Side-chain substitutions in a nanobody against the isochorismatase family protein YecD

The nanobody covered a patch of helices and loops on YecD, an isochorismatase family protein from Actinomycetes, where acidic side chains lay among histidine, proline and aromatic residues. Every structure and binding effect described here was predicted by computation, not measured.

Target sequence: MPDSPSPRSTGGETALVVIDVQHSYFEHPALAAHQAELTAAVVELLRAAHEAGRPVFLVRTEHARDRSTWTLNMLADGEGFAFPGTRQAALLDGVAAAAPDAVEVVKTRDSAFHGTGLAAELRGRGVDRLLLCGVSTHSCIVETATAAFALDFHAAIATDAIASEEPALAAAMLDFLRAEMRQPLLGQDEALTLLRTGLVPDRG

Starting nanobody: QLQLVESGGGLVQAGGSMRLSCAASRNTIDYYMGWHRQAPGKQRELVAKIRRGDTDYADSVKGRFTISRDNTKNTVYLQMNSLKVEDTAVYYCAAFLFPRRKYYWGQGTQVTVSS

Folding the sequences together gives this model.
């Protein structure tokens, strides 16, 4: 009888994972243009997750001033960002207030799983499905989604609550996630339904 | 591609002044434009940057250096006053859209401050 239960059990809990909704990223004009609508969509998801009792993870990028966390390109360029206590590191207004019980995760790489406790926190809560939102679609979202796949998490993408400064690349990468990783791309109503019910819409 | 060409470097005595210029090959209104420097044996560091009137300076140069730009000429300037020997470095013009992973760099211009 093979059945030590594992954190990968089917029919587990759904978590909302909000990635990098921070002032630093919205300094880029292409993201700034979407800031108000993205924030509204993210806050709506946060409220639905809270009302349904879903685990919520607020993921932020934060780098040390002493360069110890800097990526290779940051070291070559001689400039970091999102330092502790700065406006750059802070979540956009309203995000934290909409998630009073959220688990905060600090990362220094694109994937929210790389070098963090995220996988352990998710498994400790019986989570086997993620709904991802935040920025940027083509980088931190995709990198987190592919890591989730590799770690045996189901993942869905809230397409009205993501944004990218590289829209053509983002579209191509979302197609990859959907087609190869079988990760659903959910509009806002579908994402809200997932948070409220734990069920992914069947699209035939 | 965006190309950046620095000019204005050279030898100057401590306490002196120098102005660096950086000409861009096309419009950079949406970019951060700035100056970084690298002294021998040191890592590259930000000196000053500007975007749409917002400026930021390294602590070591505040009050002595001024960054400005002329968008009609696609040019950014670094006015360096009260120069010190420790300001000796290769100065690089940079352009980027933060938090973009890609910087555009000039070739660098040597600034040497003699005592």
């Amino acid at each position: 009888m093979p059945d030590s239960p594992s954190p990968r059990s089917t029919g587990g809990e759904t978590a909302l994972v909000v990635i990098d909704v921070q002032h630093s990223y919205f300094e880029h004009p292409a993201l700034a243009a979407h800031q108000a609508e993205l924030t509204a969509a993210v806050v709506e998801l946060l409220r639905a997750a809270h009302e349904a009792g879903r685990p919520v993870f607020l993921v932020r990028t934060e780098h040390a001033r002493d360069r110890s966390t800097w990526t290779l390109n940051m070291l070559a360029d001689g400039e970091g960002f999102a330092f502790p206590g700065t406006r750059q590191a802070a979540l956009l207004d309203g995000v934290a207030a909409a998630a009073p019980d959220a688990v905060e995760v600090v990362k220094t790489r694109d994937s929210a799983f790389h070098g963090t406790g995220l996988a352990a926190e998710l498994r400790g809560r019986g989570v086997d499905r993620l709904l991802l939102c935040g920025v940027s679609t083509h980088s931190c979202i995709v990198e987190t989604a592919t890591a989730a796949f590799a770690l045996d998490f189901h993942a869905a993408i809230a397409t009205d609550a993501i944004a990218s400064e590289e829209p053509a690349l983002a579209a191509a990468m979302l197609d990859f996630l959907r087609a190869e990783m079988r990760q659903p791309l959910l509009g806002q109503d579908e994402a809200l339904t997932l948070l409220r019910t734990g069920l992914v819409p069947d699209r035939g | 591609q965006l190309q950046l060409v620095e000019s204005g470097g050279g030898l100057v005595q401590a306490g002196g002044s120098m102005r660096l210029s950086c000409a861009a090959s096309r419009n950079t209104i949406d970019y951060y434009m700035g100056w970084h420097r690298q002294a021998p044996g040191k890592q590259r560091e930000l000196v000053a940057k500007i975007r749409r009137g917002d400026t930021d300076y390294a602590d070591s140069v505040k009050g002595r250096f001024t960054i400005s730009r002329d968008n009609t000429k696609n040019t950014v300037y670094l006015q360096m006053n009260s120069l010190k020997v420790e300001d000796t470095a290769v100065y690089y013009c940079a352009a980027f859209l933060f938090p973009r992973r890609k910087y555009y760099w000039g070739q660098g211009t040597q600034v040497t401050v003699s005592s």

Residues were numbered sequentially along each chain, without an antibody numbering scheme. Initially, the binder's CDR1 loop met target Glu27 and Pro29, CDR2 reached Glu79, and the framework lay against Arg67, Asp77 and Glu79. CDR3 touched target Ser24, Tyr25, His28, Asp77, Glu79, Phe81 and Glu166.

Round 1. The CDR3 substitutions p.Phe98Lys and p.Arg101Tyr ranked far lower than the starting design. Binder Phe98 had rested against target Ser24 and Phe81, while Arg101 had only grazed Asn73 and Asp77. The variant could not be placed reliably, so neither substitution could be singled out.

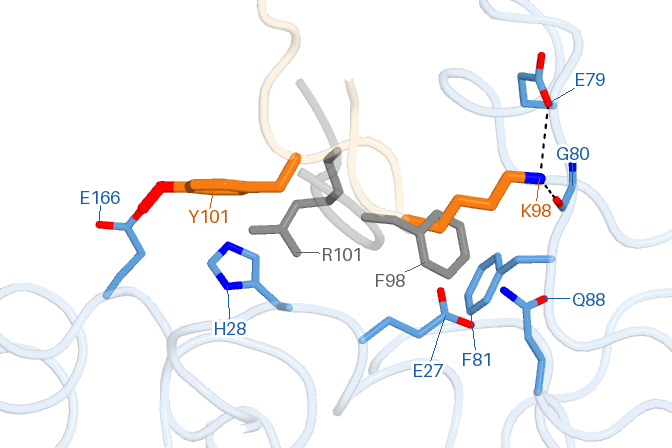
Binder p.Phe98Lys and p.Arg101Tyr with target His28, Phe81 and Glu166, showing old side chains in gray, new ones in orange and target residues in blue. Dashes in these pictures mark polar contacts in a single prediction; the text follows the consensus of the predictions, so the two can differ.

Round 2. Alone, p.Arg101Thr was predicted to weaken binding greatly. It removed a positive charge near an acidic surface and left no dependable model of the complex. The arginine's faint contacts with target Asn73 and Asp77 did not explain so large a loss.

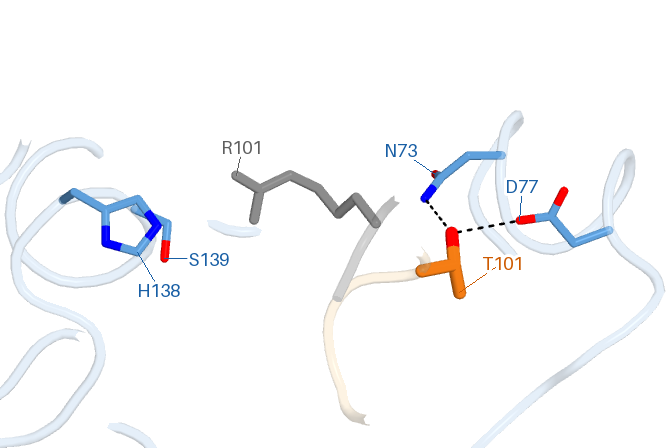
Binder p.Arg101Thr with target Asn73, Asp77, His138 and Ser139.

Round 3. With p.Arg100Ser in CDR3, predicted binding was much weaker. The arginine had lain against target Glu166 and formed a salt bridge with it. The variant's position was uncertain, but a short, neutral serine could not supply that charge pairing, a plausible reason for the drop.

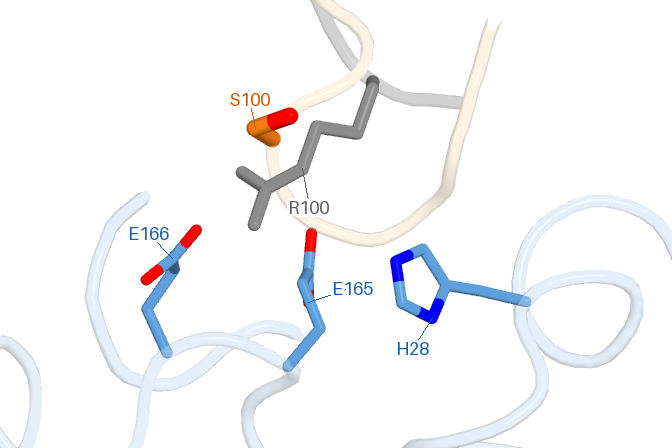
Binder p.Arg100Ser, overlaid on the earlier pose, with target His28, Glu165 and Glu166.

Round 4. The CDR3 pair p.Phe96Ile and p.Tyr103Leu underperformed badly in silico. Binder Phe96 had pressed against target Glu79, and Tyr103 had covered Asp77 while hydrogen bonding to Glu79. No trustworthy pose emerged; the loss of either ring, or of the hydroxyl, may have mattered.

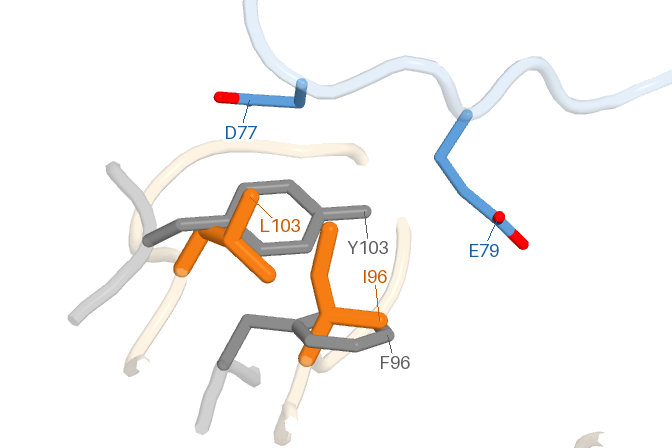
Binder p.Phe96Ile and p.Tyr103Leu with target Asp77 and Glu79.

Round 5. For p.Phe98Leu with p.Arg100Ser, the predicted effect was strongly negative. The binder gave up the ring touching target Ser24 and Phe81 and the charge paired with Glu166, and its placement became unreliable. Since p.Arg100Ser had fared poorly alone, this said little about leucine.

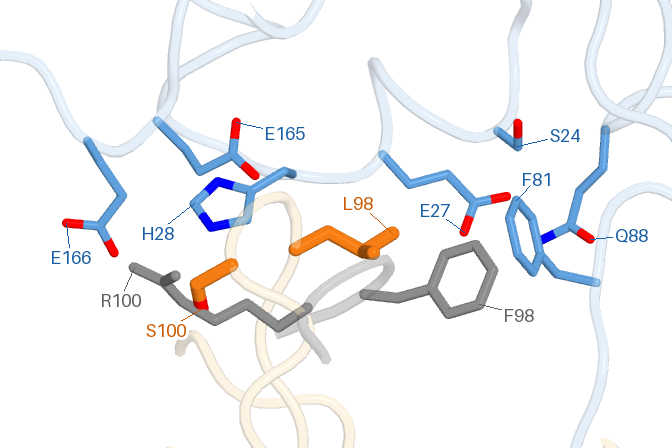
Binder p.Phe98Leu and p.Arg100Ser, overlaid on the earlier pose, with target Ser24, Phe81 and Glu166.

Round 6. The single substitution p.Phe96Leu ranked far lower. Leucine kept the hydrophobic character of the residue facing target Glu79, yet gave no convincing complex. This suggested that the size or flat shape of an aromatic ring mattered at binder position 96.

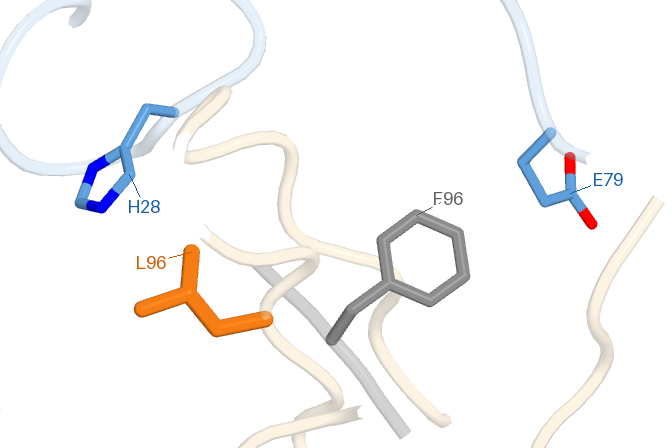
Binder p.Phe96Leu with target His28 and Glu79.

Round 7. Together, p.Phe96Tyr and p.Leu97Asn were predicted to weaken binding sharply. These CDR3 neighbours had contacted target Glu79 and His28, respectively. Polar asparagine may have been a poor substitute for leucine against the histidine ring, but with both changes present and no secure pose, that remained conjecture.

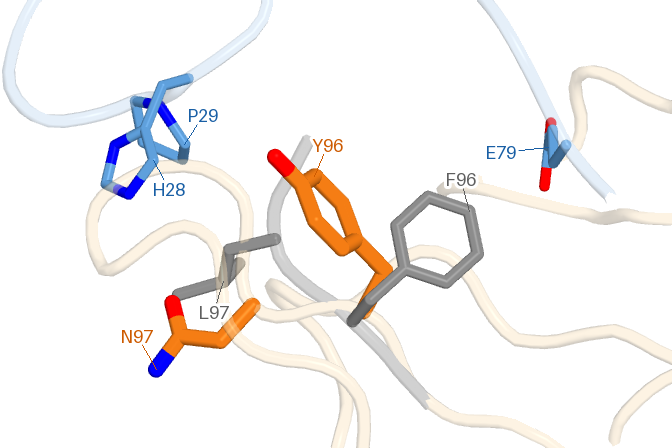
Binder p.Phe96Tyr and p.Leu97Asn, overlaid on the earlier pose, with target His28, Pro29 and Glu79.

Round 8. Combining p.Leu97Tyr and p.Phe98Tyr made predicted binding far weaker. Binder Leu97 had sat against target His28, and Phe98 against Ser24 and Phe81. Extra bulk beside the histidine was one possible cause, although the new contacts could not be established. The starting sequence remained the working design.

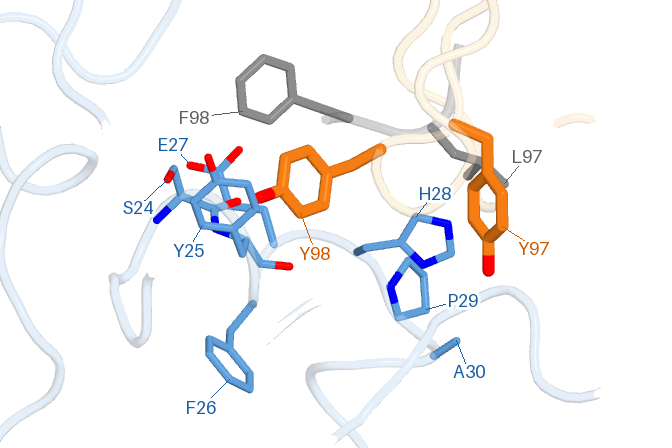
Binder p.Leu97Tyr and p.Phe98Tyr, overlaid on the earlier pose, with target Ser24, Tyr25, His28 and Pro29.

Round 9. The pair p.Phe96Tyr and p.Phe98Tyr ranked higher and became the working design. Binder Tyr96 kept a ring against target Glu79 and added a hydrogen bond, as suits a hydroxyl beside a carboxylate. Tyr98 only brushed target Ser24, Tyr25 and His28. Elsewhere, binder Leu97 gained contact with target Pro29, and binder Arg100 switched its salt bridge from Glu166 to Asp110. The new hydrogen bond was an attractive explanation, though neither substitution was isolated. Each tyrosine had previously accompanied a replacement of Leu97, casting suspicion on those replacements.

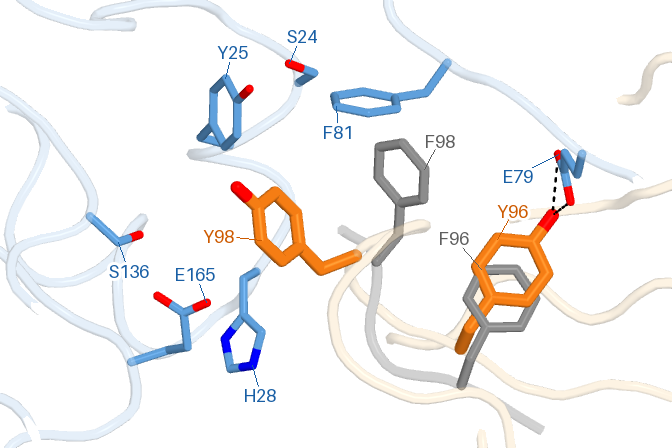
Binder p.Phe96Tyr and p.Phe98Tyr with target Ser24, Tyr25, His28, Glu79 and Phe81.

Round 10. A variant carrying p.Tyr32Phe in CDR1 and p.Leu97Asn greatly underperformed the working design in silico. Binder Tyr32 had leaned on target Glu27 and hydrogen bonded to it, while Leu97 had covered His28 and Pro29. The complex could not be modelled with confidence; losing either the hydroxyl or the nonpolar packing might have been responsible.

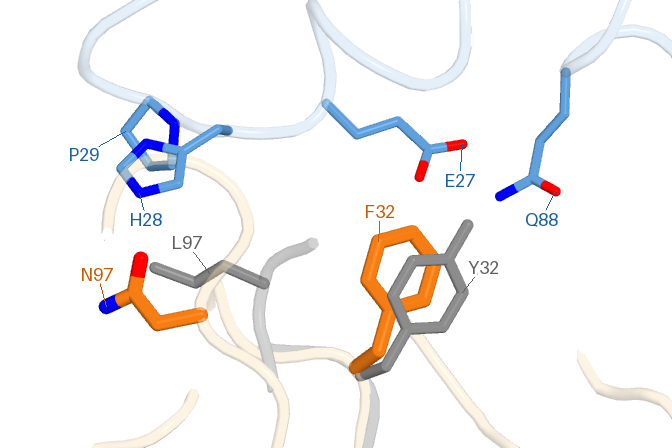
Binder p.Tyr32Phe and p.Leu97Asn, overlaid on the earlier pose, with target Glu27, His28 and Pro29.

Round 11. The substitutions p.Arg101Thr and p.Tyr103Lys were predicted to strengthen binding greatly, and both were carried forward. In the working design, Arg101 had touched target Glu165 and paired with Glu166, whereas threonine merely skimmed His28. Binder Lys103 lost the tyrosine's hydrogen bond to target Glu79 but stayed against Asp77, adding a salt bridge there. Binder His36 moved its hydrogen bond from the Asp77 backbone to Glu79, and binder Tyr98 settled against His28. Charge pairing at Asp77 plausibly helped, but lysine was never tested alone. Given round 2, the effect of threonine apparently depended on the surrounding sequence.

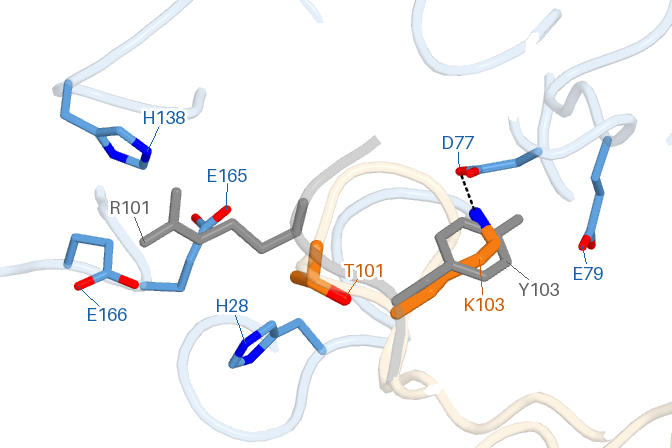
Binder p.Arg101Thr and p.Tyr103Lys with target His28, Asp77, Glu79, Glu165 and Glu166.

Round 12. In CDR3, p.Pro99Met left predicted binding about the same and was not kept. Proline had contacted target Phe81, and the longer methionine also reached Met74, Glu79 and Gly80. The wider contact brought no evident benefit, perhaps because it came at the cost of proline's rigidity.

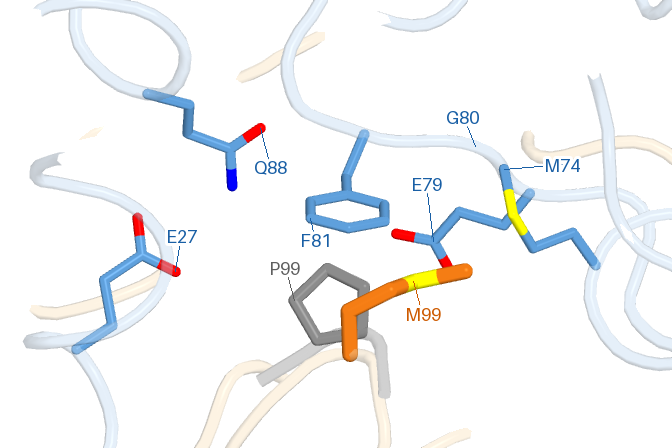
Binder p.Pro99Met with target Met74, Glu79, Gly80 and Phe81.

Round 13. Pairing p.Arg51Asn in CDR2 with p.Lys103Arg had a negative predicted effect. Binder Arg51 had hydrogen bonded to the backbone of target Glu27, while the shorter asparagine made no lasting contact. Arg103 formed salt bridges with target Asp77 and Glu79, where lysine had engaged only Asp77. The lost CDR2 contact may have outweighed that addition, or arginine may simply have suited position 103 less well.

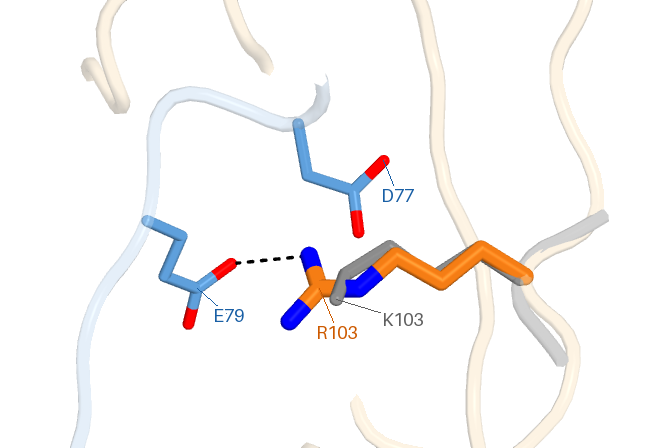
Binder p.Lys103Arg with target Asp77 and Glu79.

Round 14. With p.Tyr32Arg and p.Arg100Glu, the nanobody ranked lower. Binder Arg32 replaced the tyrosine's packing and hydrogen bond at target Glu27 with a salt bridge. Glu100 still touched target Phe81 but lost the salt bridge to Asp110. Reversing a charge near that aspartate seemed the likelier liability, consistent with round 3.

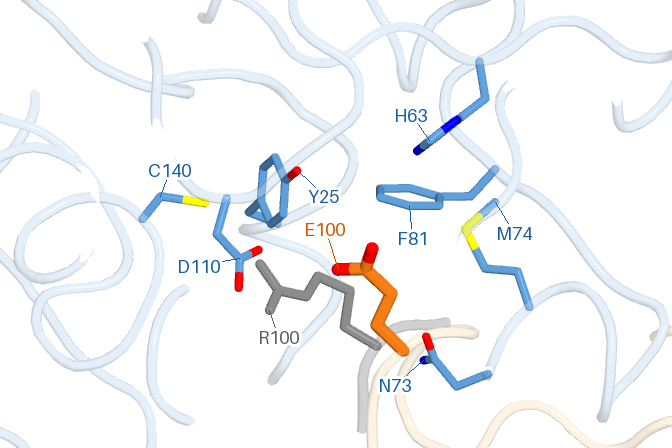
Binder p.Arg100Glu with target Tyr25, Phe81 and Asp110.

Round 15. After p.Arg51Tyr and p.Tyr96Phe, predicted binding was much weaker. The new rings lay against target Glu27 and Glu79, respectively, without the former hydrogen bonds. Binder Tyr98 left target Tyr25 for Phe81 and Glu79, hydrogen bonding to the latter. Binder Arg44 also lost its backbone hydrogen bond to target Arg67, and Leu97 its contact with Pro29. The polar contacts at binder positions 51 and 96 may have steadied the wider interface, though their roles could not be separated.

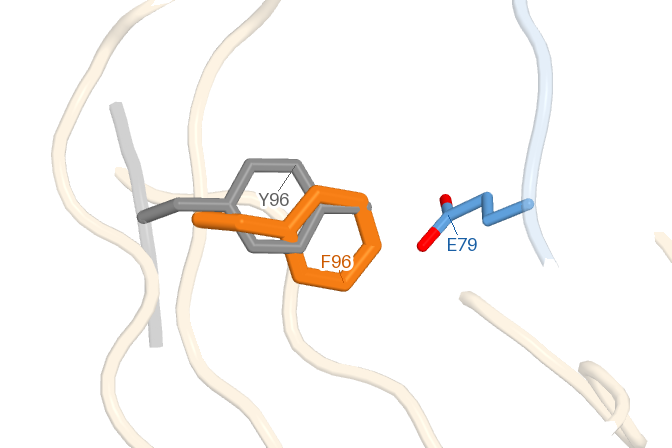
Binder p.Tyr96Phe with target Glu79.

Round 16. The substitution p.Tyr98Ser outperformed the working design in silico and was kept. Tyrosine had contacted target Tyr25, His28 and Glu165, with a hydrogen bond to Glu165; serine touched only His28. The contacts alone did not explain the gain, though a smaller residue may have let CDR3 settle more easily.

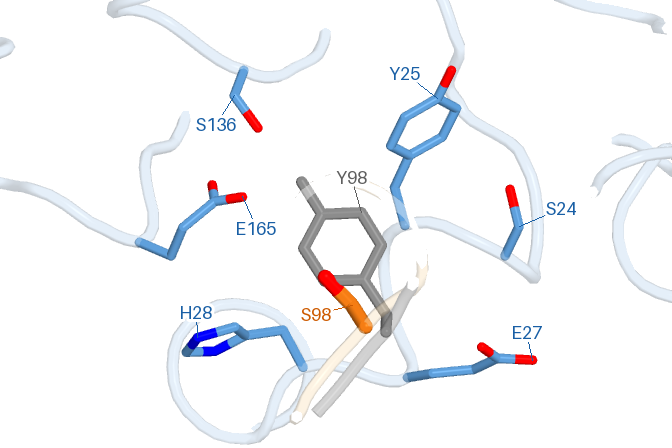
Binder p.Tyr98Ser with target Tyr25, His28 and Glu165.

The best design overall came from round 16 and ranked far higher than the start. It differed only in CDR3, by p.Phe96Tyr, p.Phe98Ser, p.Arg101Thr and p.Tyr103Lys, and its interface was modelled with confidence.

Final nanobody: QLQLVESGGGLVQAGGSMRLSCAASRNTIDYYMGWHRQAPGKQRELVAKIRRGDTDYADSVKGRFTISRDNTKNTVYLQMNSLKVEDTAVYYCAAYLSPRTKKYWGQGTQVTVSS

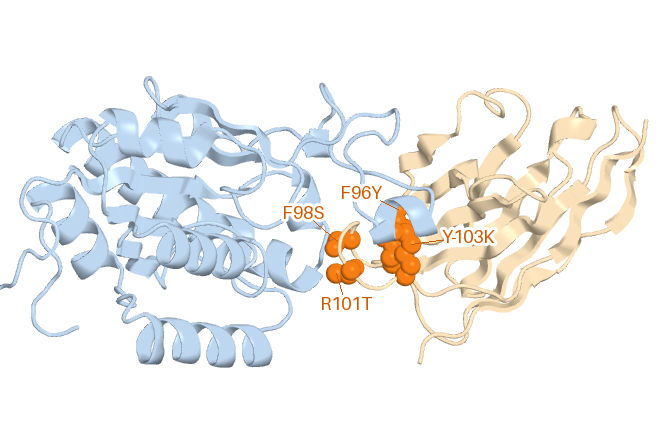
The whole final complex, with the target pale blue, the binder pale orange and side chains that differ from the start as orange spheres.

The predictions favored a binder that met this target's acidic residues with positive charges and hydrogen bond donors. Target Glu79 was central, engaged by binder His36, Leu46, Lys49 and Tyr96, with a hydroxyl-bearing ring preferred at position 96. Binder Lys103 paired with target Asp77, supported by framework Arg44 and Trp105, and binder Arg100 paired with Asp110. Binder Tyr32 and Arg51 held target Glu27. Most of these preferences came from paired substitutions, and Lys49 and the framework were never varied.

Around target His28, Pro29 and Phe81, the predictions favored nonpolar leucine at binder position 97 and small serine over tyrosine at 98, and accepted proline or methionine at 99. Threonine at 101 ranked well only in designs that also carried Tyr96 and Lys103. They argued against aliphatic residues at 96, removing or reversing the charge at 100 and, less directly, replacing Tyr32, Arg51 or Leu97. Additional contacts alone were a poor guide to stronger predicted binding.